# Reading a minibinder's interface with a PilT domain protein

The starting design is a 63-residue helical minibinder that lies against its target mainly through helix 3, with support from helix 1. The target is a PilT domain-containing protein from Pseudomonadota.

Target sequence: MASKPPVAVYDACVLYPFHLRNVLIQCAFDGLVEARWTDDIHGEWMRNLAANTPGLPMERLELTRDRMKAVLPEADVVNYRPLIEDLKLADHDDRHVLAAAIVGKASTIVTWNLKDFPRRDLRPYGVTSKSPDDFLADLHNTFPEALLSSVRLARLNLRKTTPTVEGFIDALQQNGLKKFARMLRQNITSLD

Starting binder sequence: MKMTNEEFFEIIKELRKKGKEAAKEFVSKLDPDEADRFKRMYLYYMMSEEDEEIAEELSDDEQ

Structure prediction before any mutation:
């Protein structure tokens, strides 16, 4: 019952898609995970989103970033960059994420880019990587009622589109959360 | 006795209709830890509205 929440770094690629970001932040706000991120991680998803959205001013994304930091003030990791040059991770551009996990005392990196974080490279640091699909399914296994409550609130917080439960689950599935969407459908009455 | 995030969510929905002064009045009645959590949840609520608007602008064209 009183399981300890995991401490997890949210990589930029899981913060980029709106629906996934929305659920991940809700889970962290509700205490199911101790989320970690950095200004480098925010910069990455913000730059990618701006590049893929002509006419979207960076100022709007900066406002979103600042609100995320205010919502989860304990998530900000600083002073991780000195570790980067010494880390044994082949792709230098991914080292900042691992550095953030080490300094932020996270055991998990949540990312779609699992091949960029091979178990062999992470194990010496006590870190594992998980897809967001597996991560959210695991959170449900650990906190079954609380996870469903968090997902319900994440949907209800969408005041503009007001998606149905099925539409919300479909959107999560379209973002690659196949296992998680199946689990949500099996518990659909808890989401209304 | 701590209010749940679900209870705060329902209160935020109501206070958004009444305006910022009603929200400030409600916050003034909370102890410091509850007030901080409520303020963060209020910000999250506002962030979700903006993110939803951005996501609508990003989505493939509406028919």
């Amino acid at each position: 019952m009183a399981s300890k929440p995991p401490v997890a770094v949210y990589d930029a690629c899981v913060l980029y898609p709106f629906h996934l970001r929305n659920v991940l932040i809700q889970c962290a706000f509700d205490g199911l995970v101790e989320a970690r991120w950095t200004d480098d991680i925010h910069g990455e998803w913000m730059r990618n989103l701006a590049a893929n959205t002509p006419g979207l001013p960076m100022e709007r994304l900066e406002l979103t970033r600042d609100r995320m930091k205010a919502v989860l003030p304990e998530a900000d990791v600083v002073n991780y960059r000195p570790l980067i040059e010494d880390l044994k991770l082949a792709d230098h551009d991914d080292r900042h994420v691992l550095a953030a996990a080490i300094v932020g005392k996270a055991s998990t990196i949540v990312t779609w880019n699992l091949k960029d974080f091979p178990r062999r490279d992470l194990r010496p640091y006590g870190v594992t990587s998980k897809s967001p699909d597996d991560f959210l399914a695991d959170l449900h296994n650990t906190f079954p009622e609380a996870l469903l409550s968090s997902v319900r609130l994440a949907r209800l917080n969408l005041r503009k589109t007001t998606p149905t439960v099925e539409g919300f689950i479909d959107a999560l599935q379209q973002n690659g959360l196949k296992k998680f969407a199946r689990m949500l459908r099996q518990n659909i009455t808890s989401l209304d | 006795m701590k209010m749940t995030n679900e209870e705060f969510f329902e209160i935020i929905k109501e206070l958004r209709k009444k305006g910022k002064e009603a929200a400030k009045e409600f916050v003034s009645k909370l102890d410091p830890d509850e007030a901080d959590r409520f303020k963060r949840m209020y910000l999250y609520y506002m962030m979700s509205e903006e993110d939803e608007e951005i996501a609508e602008e990003l989505s493939d064209d509406e028919q």

On helix 1, binder N5, E6 and F9 meet target D30, R152 and L153. On helix 3, binder R40, M41, Y44 and M47 cover a patch around target I25, F29 and V71. Further along, binder acids pair with target R21 and R60.

All structures and outcomes here are computed predictions, and real binding may differ. Each mutant is compared with the template, the best design so far.

## M to T at position 46, D to F at position 51

Are these replacements tolerated without loss of affinity?

Result: No, predicted affinity falls. Binder T46 loses methionine's contact with target R67. F51 still touches target F18 but gives up aspartate's salt bridge to R21 and hydrogen bond to T64. Either loss could matter.

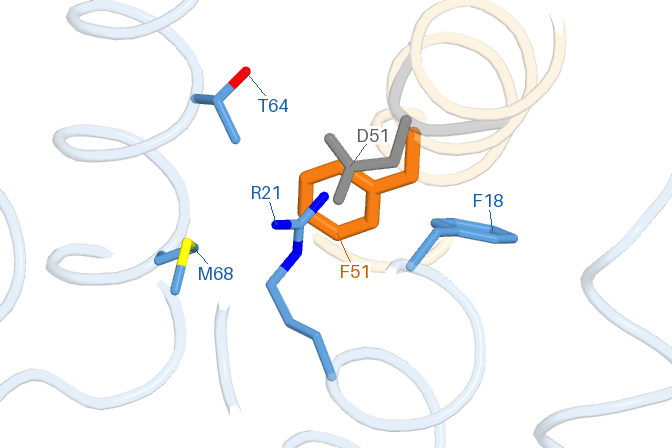
D to F at position 51 near target F18, R21 and T64, with the old side chain gray, the new one orange and target residues blue. In every panel, a dashed line is a polar contact in that particular model; the text counts only contacts that most of the models share.

## E to D at position 6, F to I at position 9, E to D at position 50

True or false: these replacements strengthen binding.

Result: False; predicted binding is far weaker, with no reliable placement of the binder. Shorter acids may fail to reach target R152 and R60, and isoleucine may cover L153 and L156 less well, but these effects cannot be separated.

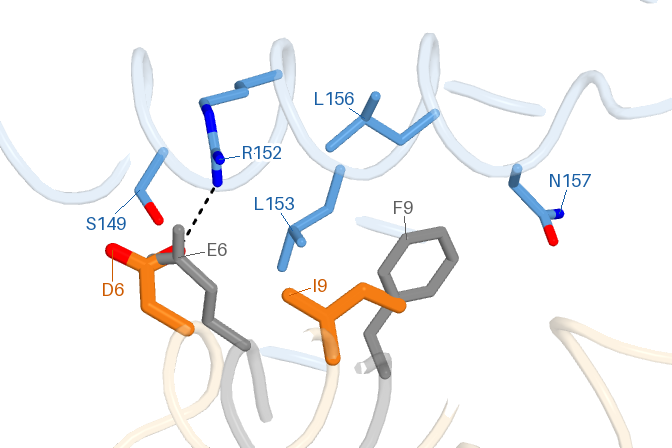
F to I at position 9 and E to D at position 6, near target R152, L153 and L156.

## N to K at position 5, F to H at position 9, D to Y at position 51

Is this combination expected to enhance or reduce affinity?

Result: It is expected to reduce it greatly. The original residues touch target D30, L156 and R21, respectively. The mutant has no dependable bound arrangement, so there are no new contacts to explain the loss.

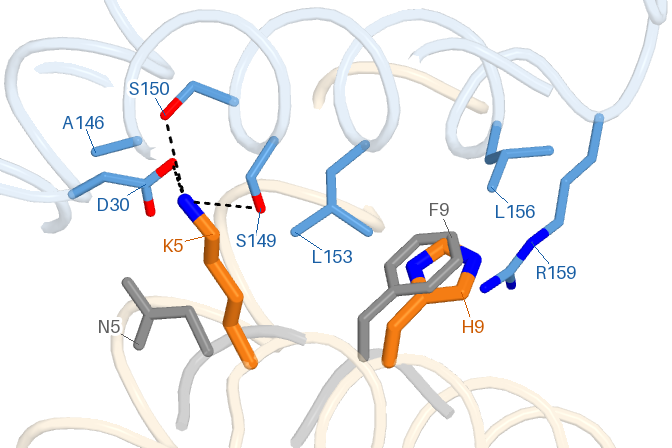
N to K at position 5 and F to H at position 9, near target D30, L153 and L156.

## R to I at position 40

What does this replacement do to affinity?

Result: It lowers predicted affinity sharply, leaving the binder's placement uncertain. Binder R40 lies across target F29, V71 and P73 and hydrogen-bonds to the V71 backbone. Short, branched isoleucine probably lacks the reach or polar tip this site needs.

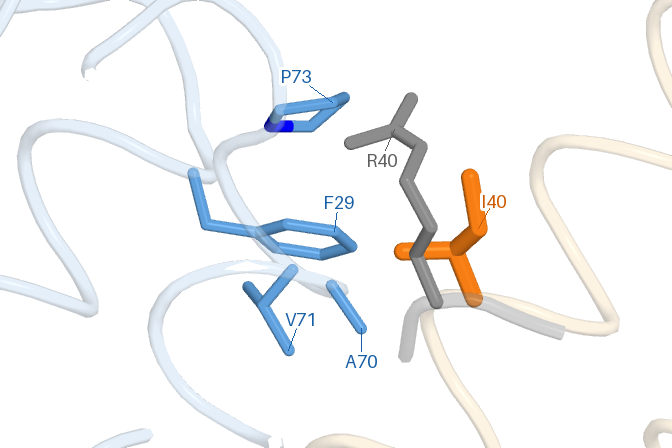
R to I at position 40, near target F29, V71 and P73.

## E to W at position 6, D to V at position 51

How does this mutant bind compared with the template?

Result: It is predicted to bind more weakly. Binder W6 spreads over target R152, L153 and L156, and V51 keeps contact with F18. The salt bridges to R152 and R21 vanish, however, and the added nonpolar surface apparently does not compensate.

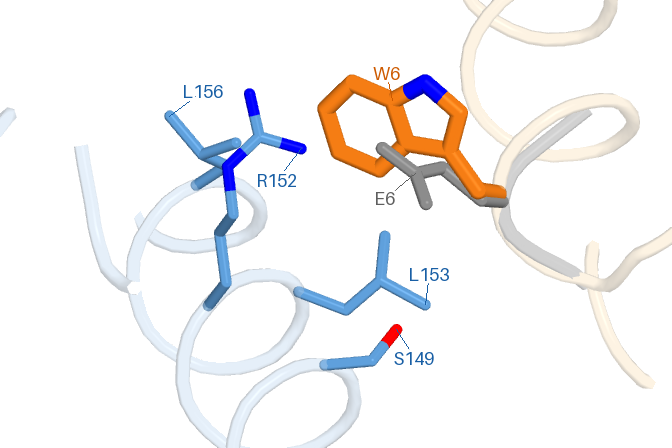
E to W at position 6, near target R152, L153 and L156.

## M to L at position 46

Does this replacement make a better binder?

Result: Yes, in the prediction, and it becomes the template. Leucine rests against target R67 as methionine does. Binder R37 gains contact with target F29, while Y44 and D51 lose hydrogen bonds. The contacts give no clear explanation, though leucine's lower flexibility may help.

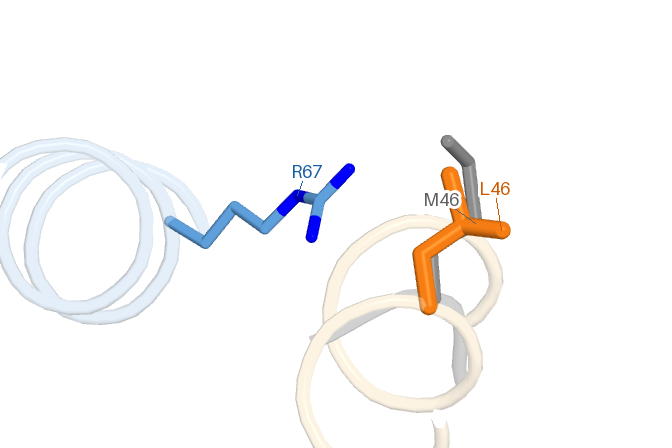
M to L at position 46, beside target R67.

## I to L at position 54

Is affinity preserved through this replacement?

Result: No, predicted affinity drops steeply. Both side chains touch target L56 and R60. More distant contacts disappear, including binder R37 with target F29, but nothing local explains so large a loss.

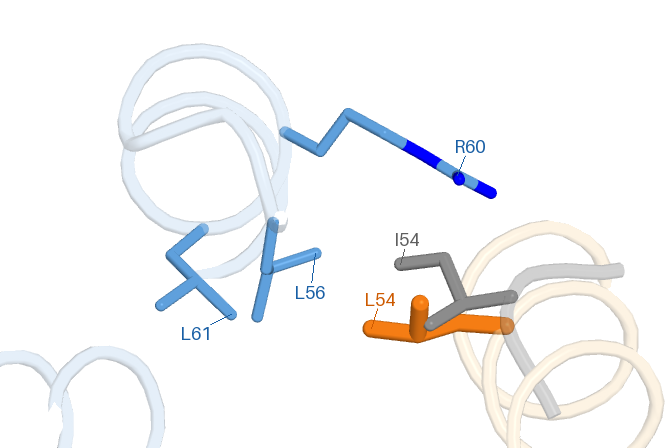
I to L at position 54, near target L56 and R60.

## F to Y at position 9, E to Y at position 56

True or false: this pair tightens binding.

Result: False; modelled binding is much weaker. Binder Y9 gains a hydrogen bond to the target L156 backbone but loses contact with N157. Y56 lies against target K160 and T161, giving up the salt bridge to K160. Neither replacement can be blamed alone.

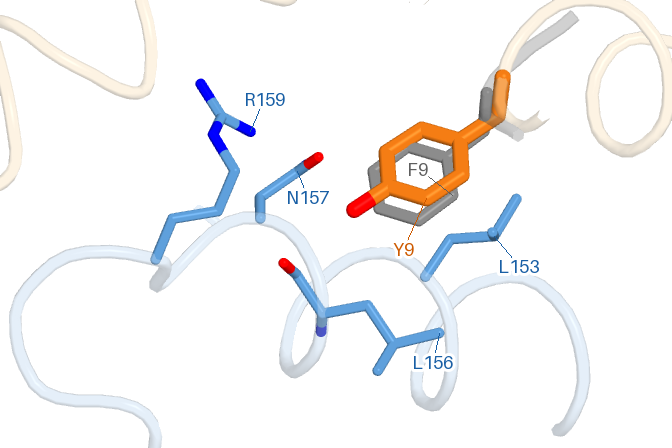
F to Y at position 9, near target L153, L156 and N157.

## R to K at position 40, Y to I at position 44

Should we expect this pair to enhance or reduce affinity?

Result: We expect enhancement, and both enter the template. Binder K40 keeps contact with target F29 and V71 without arginine's backbone hydrogen bond. I44 leaves tyrosine's polar partners, target N22, Q26 and N157, and sits against F29 and V71. A compact hydrophobe plausibly suits this patch, though the credit belongs to the pair. Binder N5 also loses its hydrogen bond to target D30.

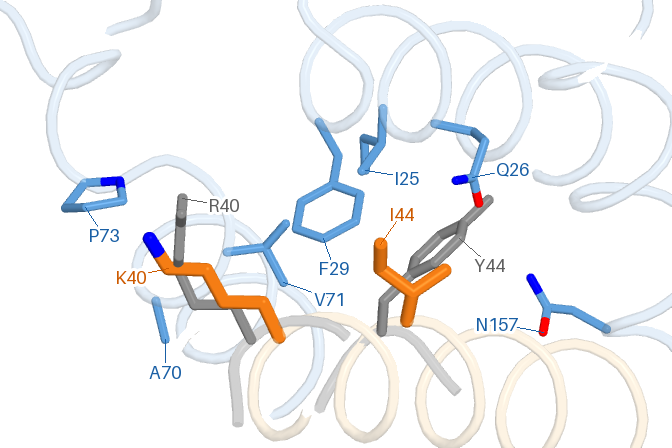
Y to I at position 44 and R to K at position 40, near target I25, F29 and V71.

## F to H at position 9

Tell me what this replacement does to affinity.

Result: Predicted affinity stays about the same, so the template keeps phenylalanine. Histidine preserves contact with target L156 and adds hydrogen bonds to its backbone and to N157. These may merely offset the cost of burying a more polar ring.

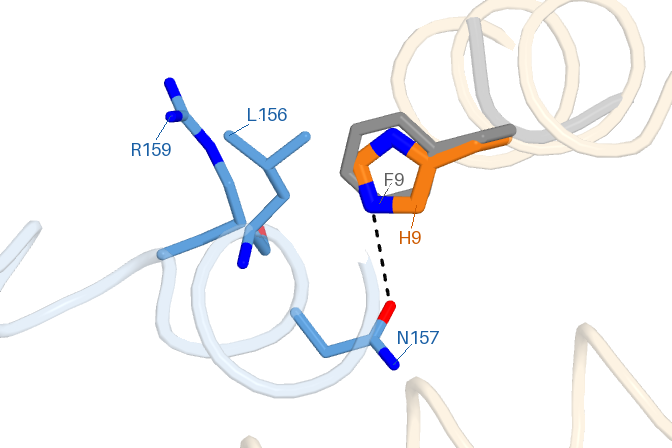
F to H at position 9, near target L156 and N157.

## N to K at position 5, F to H at position 9, M to L at position 41

Describe how this mutant binds relative to the template.

Result: It is predicted to bind more tightly, and all three replacements carry forward. Where binder N5 only grazes the target, K5 forms a salt bridge with D30 and a hydrogen bond to S149. H9 hydrogen-bonds to target N157, and L41 keeps methionine's contact with F29. Lysine is a plausible contributor, but is not tested alone. K5 and H9 fared badly alongside Y51 on the starting design, so context evidently matters.

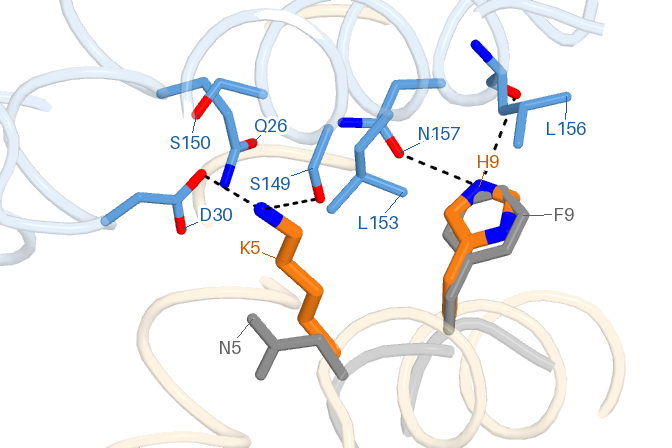
F to H at position 9 and N to K at position 5, near target D30, S149 and N157.

## D to Y at position 51

Is the binder better for this replacement?

Result: No, it is predicted to be about the same, and D51 stays. Tyrosine keeps contact with target F18 but loses the salt bridge to R21 and a hydrogen bond to N22. That salt bridge therefore seems dispensable in this template.

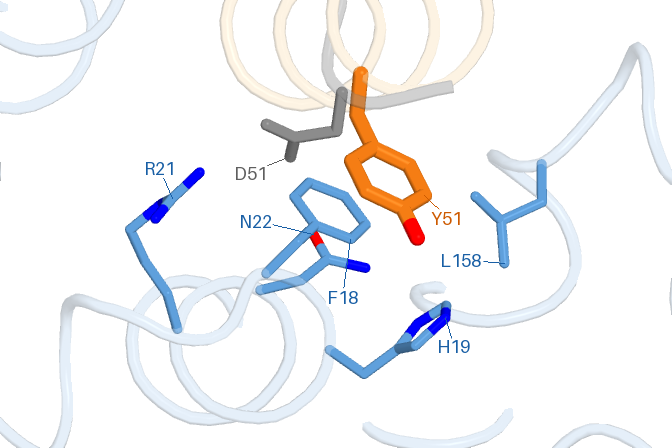
D to Y at position 51, near target F18, R21 and N22.

## I to L at position 54, Q to P at position 63

Are these replacements tolerated without loss of affinity?

Result: Yes, predicted affinity is essentially unchanged, and the template stands. Binder L54 keeps target L56 and adds R60, while position 63 has no lasting target contact either way. Leucine's earlier penalty does not recur in this different background.

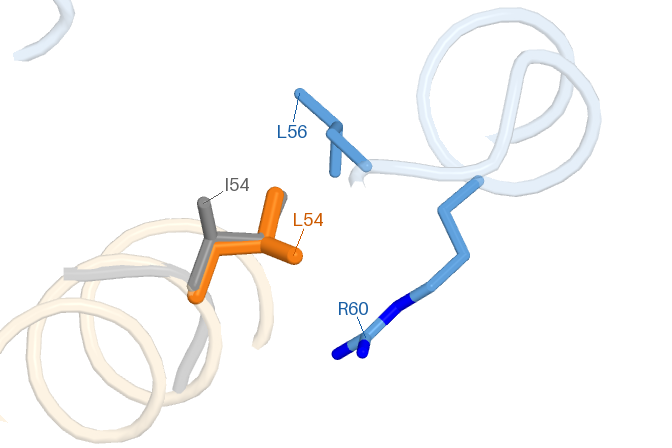
I to L at position 54, beside target L56 and R60.

## M to F at position 1, L to K at position 58, Q to P at position 63

True or false: these replacements strengthen binding.

Result: False; predicted binding hardly moves, and none is kept. The binder's end residues stay clear of the target. K58 only brushes target N52 and T53, where leucine rests on T53, suggesting that this edge contributes little.

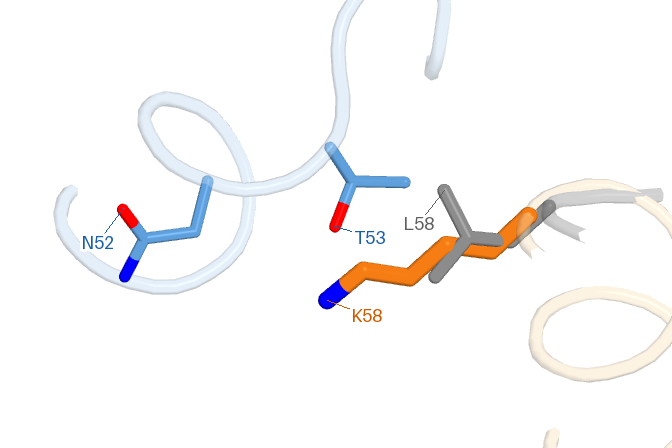
L to K at position 58, near target N52 and T53.

## E to D at position 49

Is this replacement expected to enhance or reduce affinity?

Result: It is expected to reduce it. Binder E49 has no steady partner, whereas D49 forms a salt bridge with target R159, and binder K13 loses contact with that arginine. The new charge pair looks favorable, so aspartate's poorer fit to a helix may be the cost.

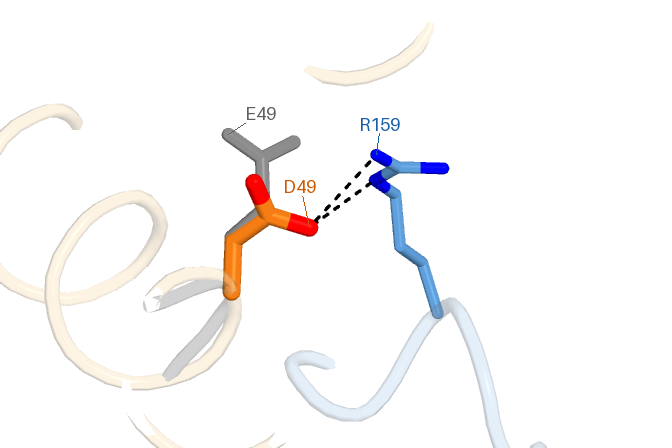
E to D at position 49, beside target R159.

## Y to F at position 45, L to F at position 46

What does this pair do to affinity?

Result: It lowers predicted affinity greatly, and no trustworthy complex emerges. Binder Y45, which lies against target R159, loses its hydroxyl, while a bulky ring replaces L46 beside target R67. Either could be responsible.

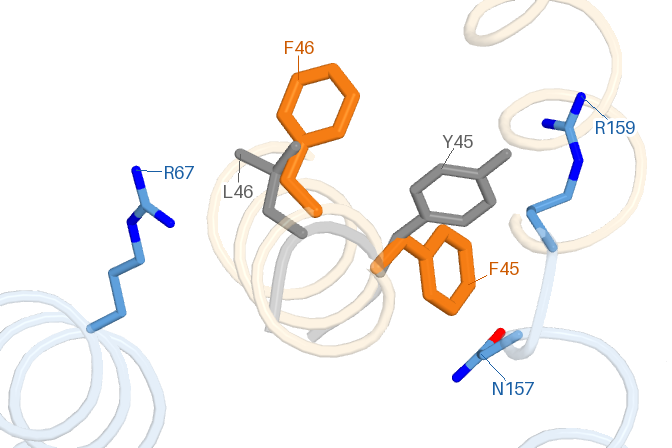
Y to F at position 45 and L to F at position 46, near target R67 and R159.

## What this target wants from a binder

The best design carries K5, H9, K40, L41, I44 and L46. It has a confidently modelled interface and is predicted to bind far better than the start.

Final binder sequence: MKMTKEEFHEIIKELRKKGKEAAKEFVSKLDPDEADRFKKLYLIYLMSEEDEEIAEELSDDEQ

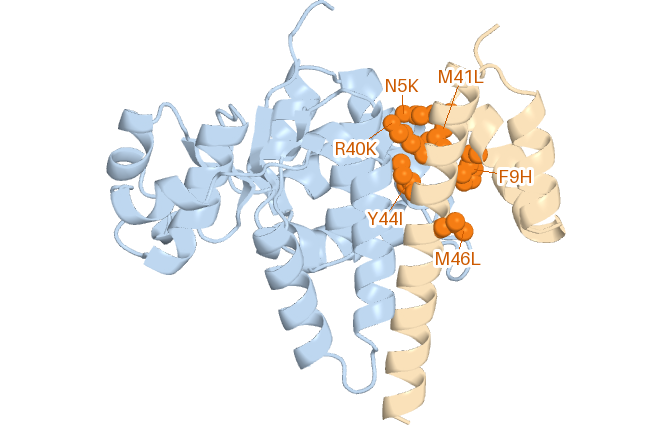
The final complex, with the target pale blue, the binder pale orange and side chains that differ from the start as orange spheres.

The predictions favor a nonpolar center, with binder L41, I44 and M47 covering the patch formed by target I25, F29, M68 and V71, and L46 against R67. Position 40 appears to want a long, basic side chain. On helix 1, they favor K5 facing target D30 and a ring, histidine or phenylalanine, at position 9 beside L156.

The best design also keeps binder E50 and E57 against target R60, E56 against K160, and E52 hydrogen-bonded to the loop from R159 to T161, though none is tested alone. Binder position 51 is more permissive in the final background, as are the chain ends.

The predictions argue against isoleucine at binder position 40 and aspartate at 49 and, less conclusively, against paired phenylalanines at 45 and 46 or trading several salt bridges for nonpolar contacts. They favor judging each replacement in its own template, since a new hydrogen bond or salt bridge does not guarantee a gain.